A tryptophan sits on one strand of the target, a bacterial Imm33-like domain-containing protein, in a site that mixes aromatic, acidic and small polar side chains. The binder is a 126-residue nanobody. All structures and binding effects here are computed predictions, not laboratory measurements.

Target: MQNAARTLPNARQKQTCDKYQLPQHPPEDMVAIALDTLQSSPIYGTRIALPENGTISWFIHCGEHSSESGFYQALHTCHLEDTLPEVVPYLFLPEGTKFIIDRAGYEDVWTDETE

Starting binder: QVQLQESGGGLVQPGSSLRLSCAASGFTFSKYHMHWVRQAPGKGPEWVSIINRDGSRTNYATSVKGRFSISRDNPSKTLYLQMNSLRPEDSAVYYCARYDSSDYDSGGGPGWKLYRGQGTQVTVSS

In silico complex, binder last:
Amino acid sequence: MQNAARTLPNARQKQTCDKYQLPQHPPEDMVAIALDTLQSSPIYGTRIALPENGTISWFIHCGEHSSESGFYQALHTCHLEDTLPEVVPYLFLPEGTKFIIDRAGYEDVWTDETE
Amino acid sequence: QVQLQESGGGLVQPGSSLRLSCAASGFTFSKYHMHWVRQAPGKGPEWVSIINRDGSRTNYATSVKGRFSISRDNPSKTLYLQMNSLRPEDSAVYYCARYDSSDYDSGGGPGWKLYRGQGTQVTVSS
């Protein structure tokens, strides 16, 4: 039996999953986040299927992406309330979800589909 | 092959307006949110505006909000940027862009892949 607190979204997290008619999937204890980008817009999130032995599914950055080594840094998921609270409502969206949001009400959420 | 082709730039005086266009091909345009980004000489890229898939939601960088308007016409696969009240600091190459999540990169996570065109130069000078 998993930790009950990890399987229970808050009201906004539940509302987000319900809005897009997606199942709830608890986040891991850690996210990958580009901490040097937090002042930029918009805010991008991608939730991948966990690789074998992986512990991070959420990848978050703001503004321009970079493929340079060290762009993403690990952060405890519980620290997102203080670090980038705008993403917290989206954390229960399932693997395969992407979002683009900003700090002024823009929101686009979708799942990957093959073309 | 994603193709994006910007046009409509030029040399104008402060206070002028310009309308940029971007012709898209090689992908299903209506399935993607679209962006305008700009880059001035010697500076890094600056995000300007975003529009969602059906055009119902838009947003703008603080520096252009109230002066610029993004729109799209999905049947013609065209993205637009209406730029009003242009200022010298708006001078840049403007790129139409599609940001999309792509292949898992060597850094251990997904990369966001940027597709953009050649850009169109906007120069605001008296």

Numbering runs sequentially along each chain, not by an antibody scheme. Mutated residues are always the binder's, and the residues they touch are the target's. Each step is compared with the parent sequence, the best design so far, which changes only where stated.

Valine goes in place of Tyr99, which rests against target Tyr44, and tyrosine in place of Ser101, which hydrogen-bonds to Lys98. Does this hurt binding?

Result: No, the prediction is essentially neutral, and the parent sequence stays. Val99 still meets Tyr44, while Tyr101 lies against Thr46 and Lys98, perhaps offsetting the lost hydrogen bond.

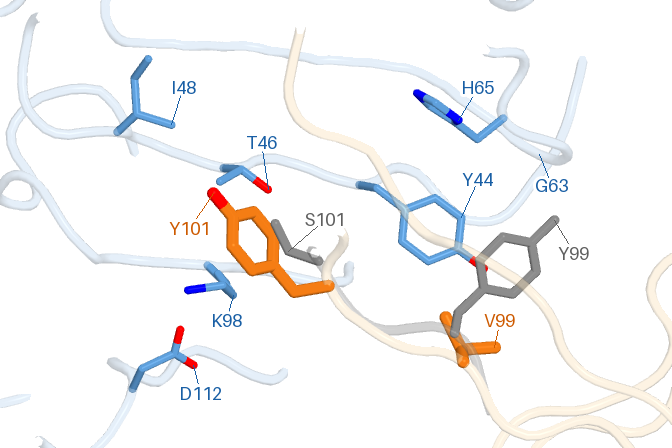
Valine in place of Tyr99 and tyrosine in place of Ser101 near target Tyr44 and Lys98, with old side chains gray, new ones orange and target residues blue. Throughout, dashed lines are the polar contacts of just the one model drawn; the text counts only contacts that most of the models share.

Is leucine in place of Tyr104, with tyrosine in place of Trp112, bad news? Tyr104 touches target Ile48; Trp112 contacts Tyr44, Thr46, His61, His65, Ile100 and Trp110.

Result: Yes, predicted binding suffers. Leu104 keeps Ile48, but Tyr112 loses Tyr44, Ile100 and Trp110, suggesting that the larger ring fits better.

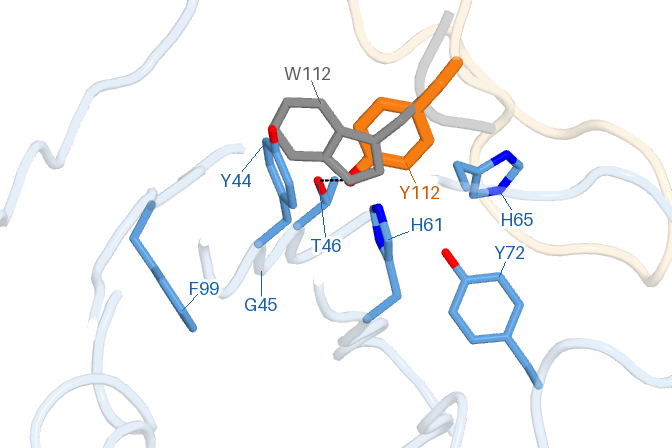
Tyrosine in place of Trp112, near target Thr46, His61 and His65.

His33 contacts target Ile100 and Trp110, while Thr58 grazes Tyr106. With isoleucine in place of His33 and phenylalanine in place of Thr58, does binding go down?

Result: No, predicted binding goes up instead, and both mutations enter the parent sequence. Ile33 keeps both contacts and adds Asp108, while Phe58 remains peripheral. Isoleucine may suit its nonpolar neighbours, though neither mutation is tested alone.

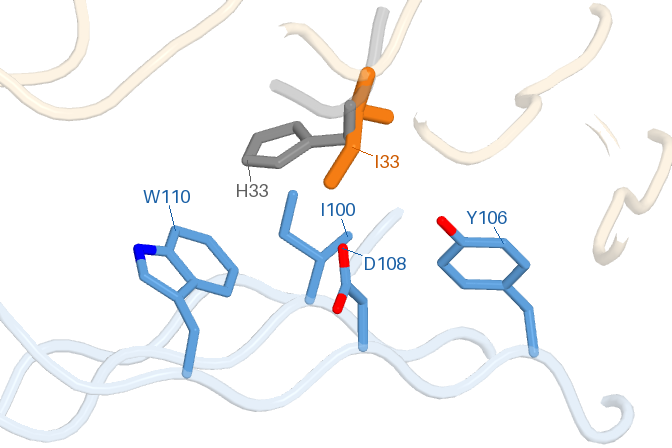
Isoleucine in place of His33, near target Ile100, Asp108 and Trp110.

Does it hurt to put tryptophan in place of His35, which touches target Tyr44, and phenylalanine in place of Pro110, which nestles against Thr46, Ile48 and Phe59?

Result: Yes, predicted binding suffers greatly. No reliable pose emerges, so crowding by the larger rings is only a guess.

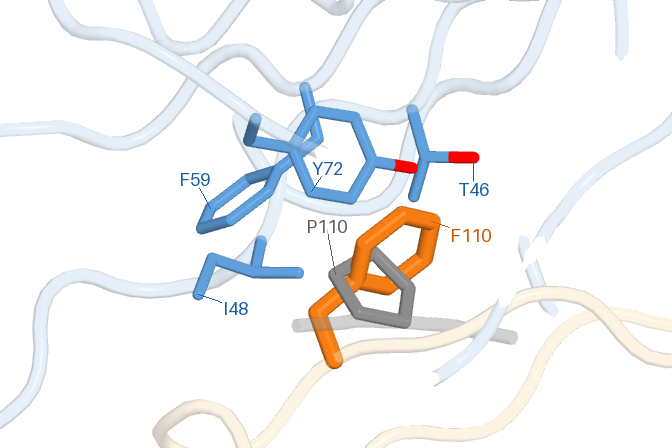
Phenylalanine in place of Pro110, near target Thr46, Ile48 and Phe59.

Ile50 touches target Tyr106; Tyr99 now hydrogen-bonds to His61 and the backbone of Gly63 and His65. Is tyrosine in place of Ile50, with phenylalanine in place of Tyr99, bad news?

Result: Yes, predicted binding falls sharply, and the binder cannot be placed with confidence. Losing the hydroxyl at 99 or adding bulk at 50 could be responsible.

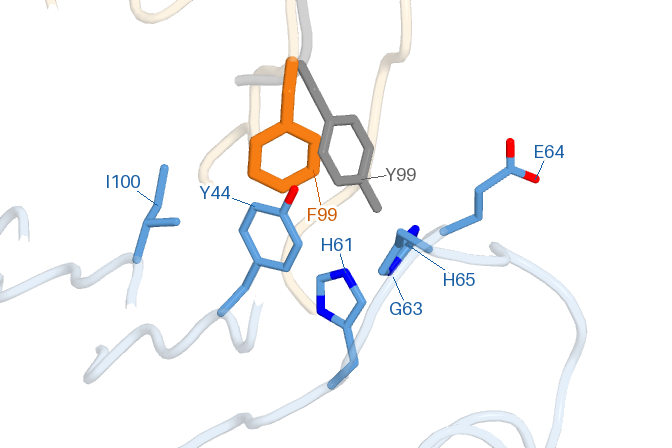
Phenylalanine in place of Tyr99, laid onto the earlier pose near target His61, Gly63 and His65.

Ile33 contacts target Ile100, Asp108 and Trp110; Asn59 hydrogen-bonds to Asp102 and the Ala104 backbone. With arginine in place of Ile33 and aspartate in place of Asn59, does binding go down?

Result: No, predicted binding rises greatly, and both mutations join the parent sequence. Arg33 keeps Ile100 and Trp110 and forms salt bridges with Asp108 and Glu115. Its long, positively tipped chain plausibly suits this nonpolar patch edged with acids. Asp59 touches Tyr106 and Asp102, despite sharing the latter's charge.

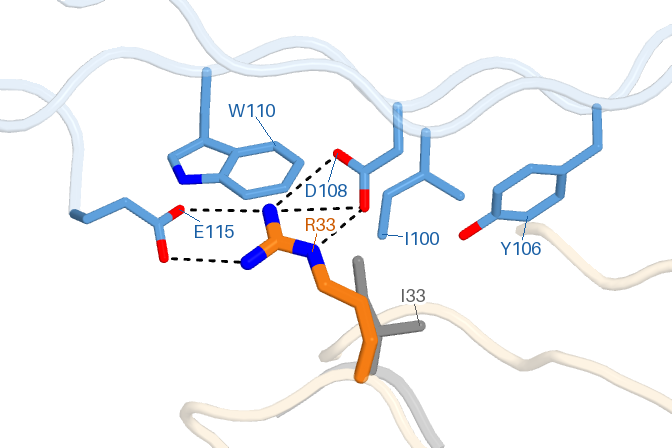
Arginine in place of Ile33, near target Asp108, Trp110 and Glu115.

Does it hurt to restore asparagine in place of Asp59, beside target Asp102 and Tyr106, and put histidine in place of Leu114, which skims Glu64?

Result: Yes, predicted binding suffers. Asn59 regains its hydrogen bonds and His114 stays marginal, so their contacts do not explain the drop. Elsewhere, binder Gly107 loses its backbone bond to target Ser67.

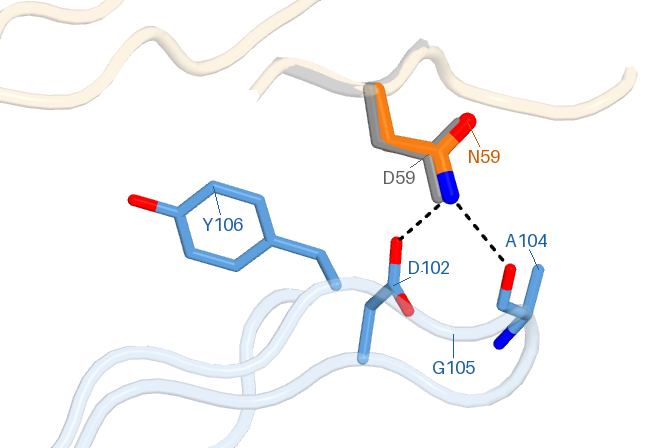
Asparagine in place of Asp59, near target Asp102, Ala104 and Tyr106.

Arg33 pairs with target Asp108 and Glu115, while Phe58 hardly reaches Tyr106. Is aspartate in place of Arg33, with lysine in place of Phe58, bad news?

Result: Yes, modelled binding suffers badly. Lys58 stays peripheral, while Asp33 loses both salt bridges and sits near Asp108, probably repelling it.

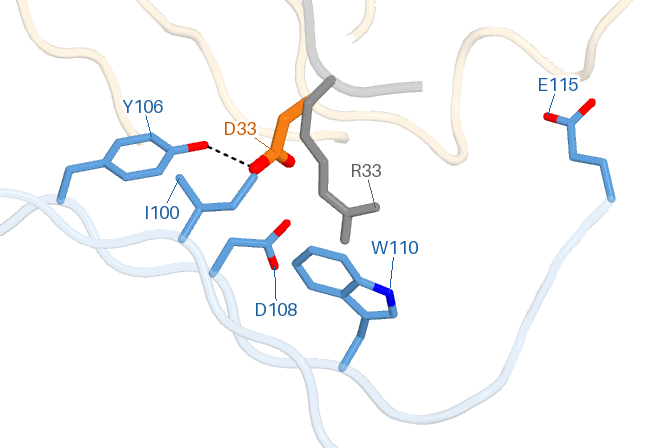
Aspartate in place of Arg33, near target Asp108 and Glu115.

Does binding go down with isoleucine in place of the salt-bridging Arg33 and phenylalanine in place of Pro110? The proline touches target Thr46 and Phe59, and its backbone hydrogen-bonds to His65 and Tyr72.

Result: Yes, predicted binding drops steeply. Ile33 cannot form salt bridges, and Phe110 meets Ile48 and Phe59 without those backbone bonds. Binder residues 105 to 107 release target Ser67, suggesting that the CDR3 loop shifts.

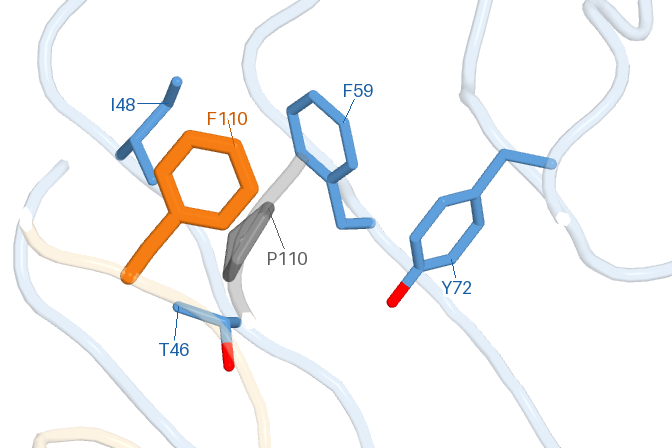
Phenylalanine in place of Pro110, near target Ile48, Phe59 and Tyr72.

Valine goes in place of Tyr99, which bonds to target His61, Gly63 and His65, and asparagine in place of Pro110, which rests on Thr46 and Phe59. Does this hurt?

Result: Yes, computed binding suffers greatly. Val99 keeps only Tyr44, Asn110 keeps only its backbone bonds, and contact with target Ser67 disappears. Valine was tolerated earlier, which casts suspicion on losing proline, although Tyr99 then had no such bonds to lose.

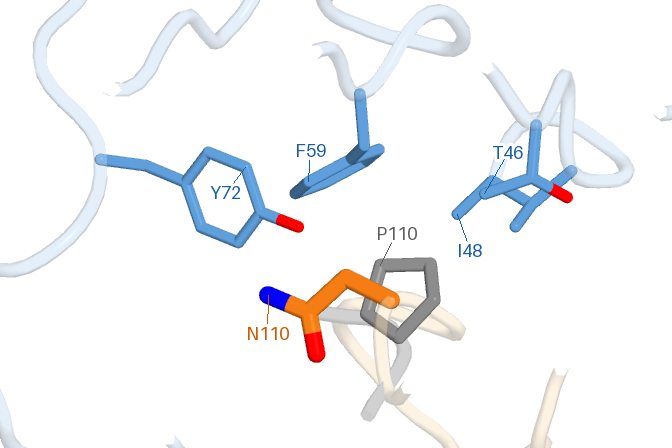
Asparagine in place of Pro110, near target Thr46 and Phe59.

Is valine in place of Phe58, which grazes target Tyr106, bad news alongside asparagine in place of Asp59, which contacts Asp102 and Tyr106?

Result: Yes, predicted binding is much weaker. Val58 stays marginal, Asn59 hydrogen-bonds to Asp102, and binder Arg57 leaves Tyr106. These small shifts do not explain so large a loss.

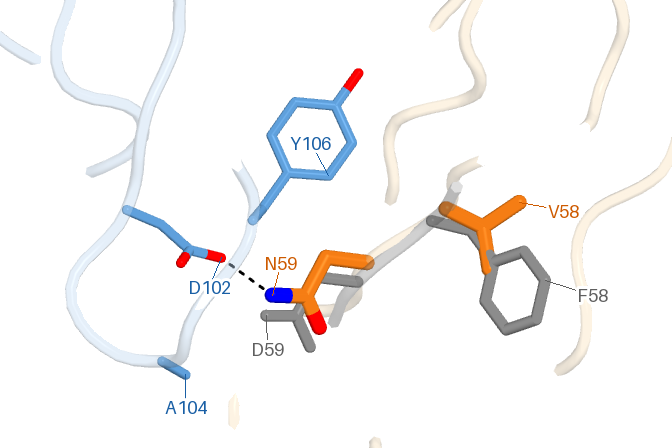
Valine in place of Phe58 and asparagine in place of Asp59, near target Asp102 and Tyr106.

Binder Arg33 and Arg53 both pair with target Glu115. With glycine in place of Arg33 and proline in place of Arg53, does binding go down?

Result: Yes, it is predicted to fall sharply. Gly33 makes a backbone hydrogen bond to Asp108, which Pro53 also touches, but this probably cannot replace two positive charges facing an acidic patch.

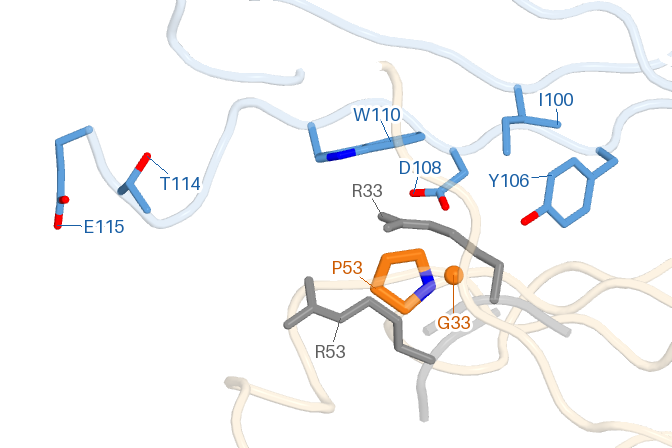
Glycine in place of Arg33 and proline in place of Arg53, near target Asp108 and Glu115.

This step puts valine in place of Arg33, partner of target Asp108 and Glu115, and tyrosine in place of Gly107, which bonds backbone to backbone with Ser67. Does it hurt?

Result: Yes, predicted binding suffers. Val33 touches only Ile100, and Tyr107 lies along Ser67, Glu68 and Ser69. The added surface apparently fails to repay the lost salt bridges and hydrogen bonds.

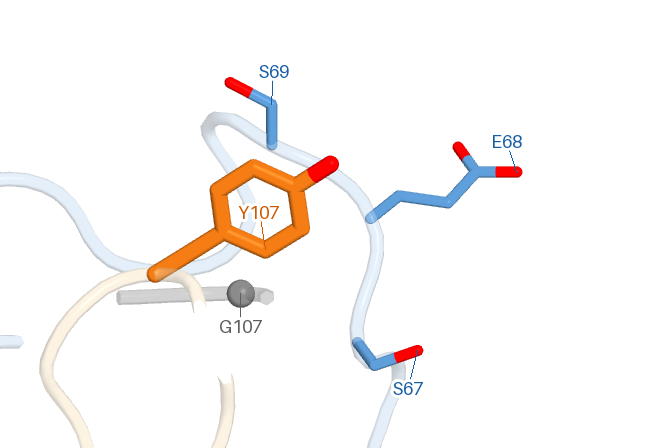
Tyrosine in place of Gly107, near target Ser67, Glu68 and Ser69.

Ser101 touches target Lys98, and Ser106 hydrogen-bonds to the Ser67 backbone. Is glycine in place of each serine bad news?

Result: Yes, modelled binding suffers badly. Both glycines scarcely reach the target, and binder Asp105 also loses Ser67. Extra flexibility may loosen CDR3.

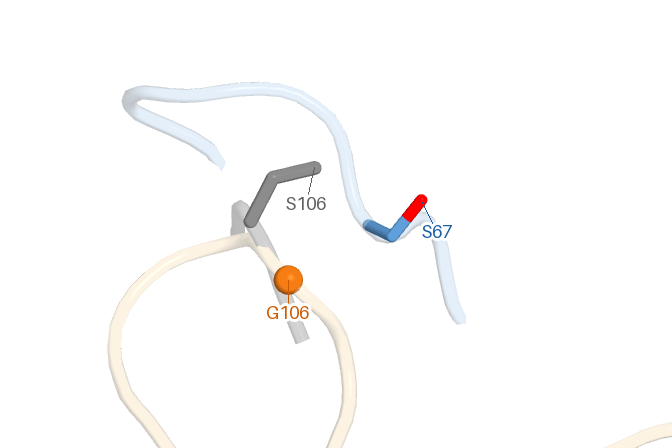
Glycine in place of Ser106, near target Ser67.

Does binding go down with glycine in place of Arg57, which leans on target Tyr106, and glutamate in place of Pro110, which meets Thr46 and Phe59?

Result: Yes, predicted binding drops a long way. Gly57 only brushes Tyr106, and Glu110 finds no lasting partner. A flexible, charged side chain seems a poor substitute for proline's compact ring.

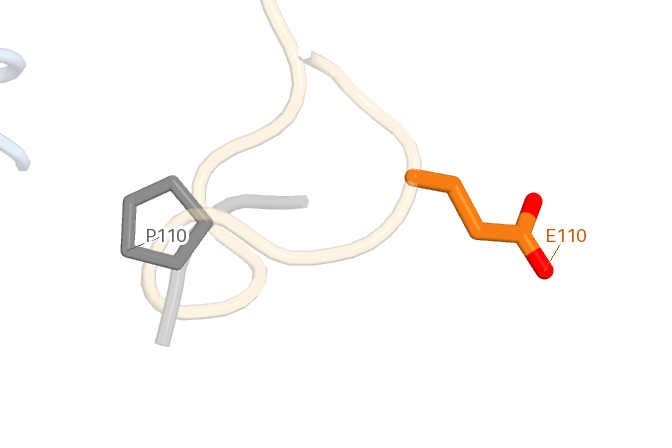
Glutamate in place of Pro110, with the old binder laid onto the new pose and no target residue close enough to draw.

Does it hurt to put aspartate in place of Ser106, which bonds to target Ser67, and tyrosine in place of Leu114, which skims Glu64?

Result: Yes, predicted binding suffers. Tyr114 settles against Glu64, but Asp106 holds no stable contact and binder Gly107 loses Ser67. Aspartate likely misses serine's ability to donate a hydrogen bond.

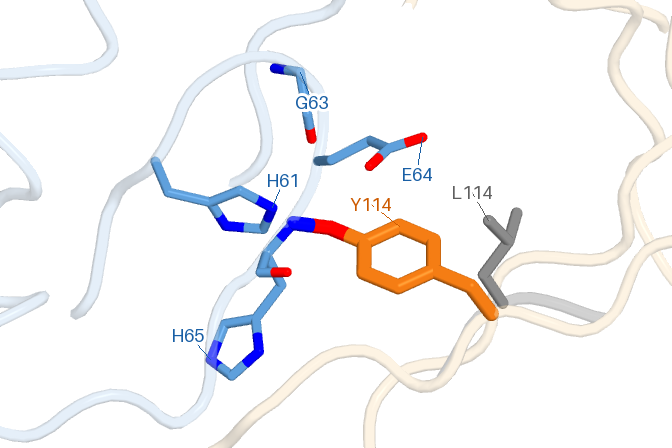
Tyrosine in place of Leu114, near target Glu64 and His65.

Arg33 spans target Ile100, Trp110 and two acids, while Asp105 touches Ser67. Is tryptophan in place of Arg33, with tyrosine in place of Asp105, bad news?

Result: Yes, computed binding is far weaker, with no trustworthy pose. Lost charge pairing and added bulk are possible causes.

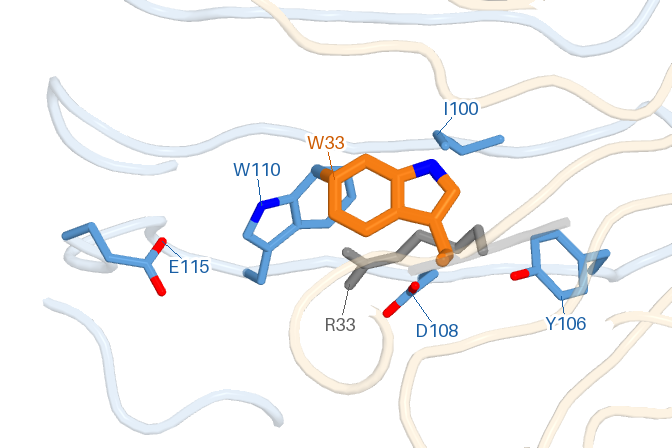
Tryptophan in place of Arg33, near target Asp108, Trp110 and Glu115.

Ser106 bonds to target Ser67, and Trp112 lies against Tyr44, His61 and His65. With asparagine in place of Ser106 and phenylalanine in place of Trp112, does binding go down?

Result: Yes, predicted binding falls steeply. Phe112 keeps those three neighbours, but Asn106 has no steady partner, binder Tyr99 loses its hydrogen bonds, and binder Asp103 nears the like-charged target Asp112. Either mutation may unsettle CDR3.

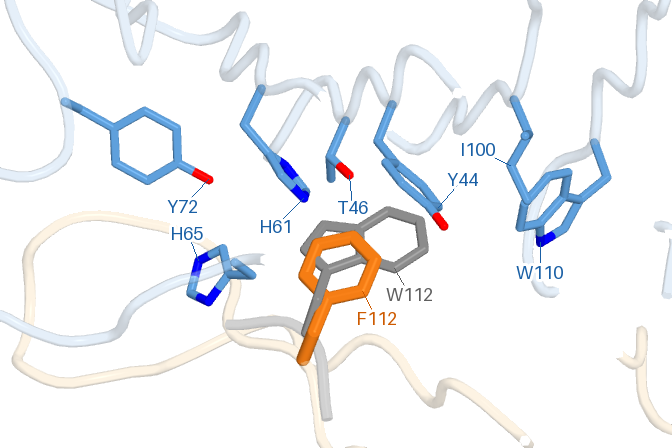
Phenylalanine in place of Trp112, near target Tyr44, His61 and His65.

The best design overall carries arginine in place of His33, phenylalanine in place of Thr58 and aspartate in place of Asn59. It is predicted to bind far better than the start, with a confidently modelled interface.

Final binder: QVQLQESGGGLVQPGSSLRLSCAASGFTFSKYRMHWVRQAPGKGPEWVSIINRDGSRFDYATSVKGRFSISRDNPSKTLYLQMNSLRPEDSAVYYCARYDSSDYDSGGGPGWKLYRGQGTQVTVSS

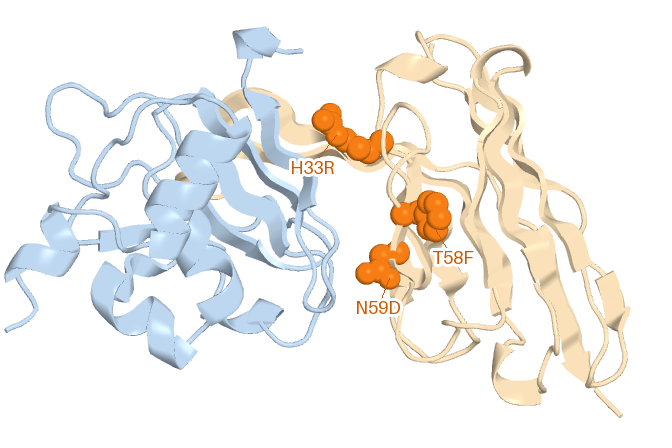
The final complex, with the target pale blue, the binder pale orange and side chains that differ from the start as orange spheres.

The predictions favor arginine at binder position 33, lying across target Ile100 and Trp110 to reach Asp108 and Glu115, supported by binder Arg53. They also favor aspartate over asparagine at 59, for reasons the contacts leave unclear. Because mutations come in pairs, each preference is an inference.

In CDR3, the predictions favor keeping Pro110 against target Thr46 and Phe59, Tyr99 and Trp112 around target Tyr44, His61 and His65, and the small Ser106 and Gly107 bonded to target Ser67. They disfavor removing or reversing the positive charge at 33, replacing the proline, shrinking the ring at 112, or giving up the loop's hydrogen bonds for bulk or flexibility.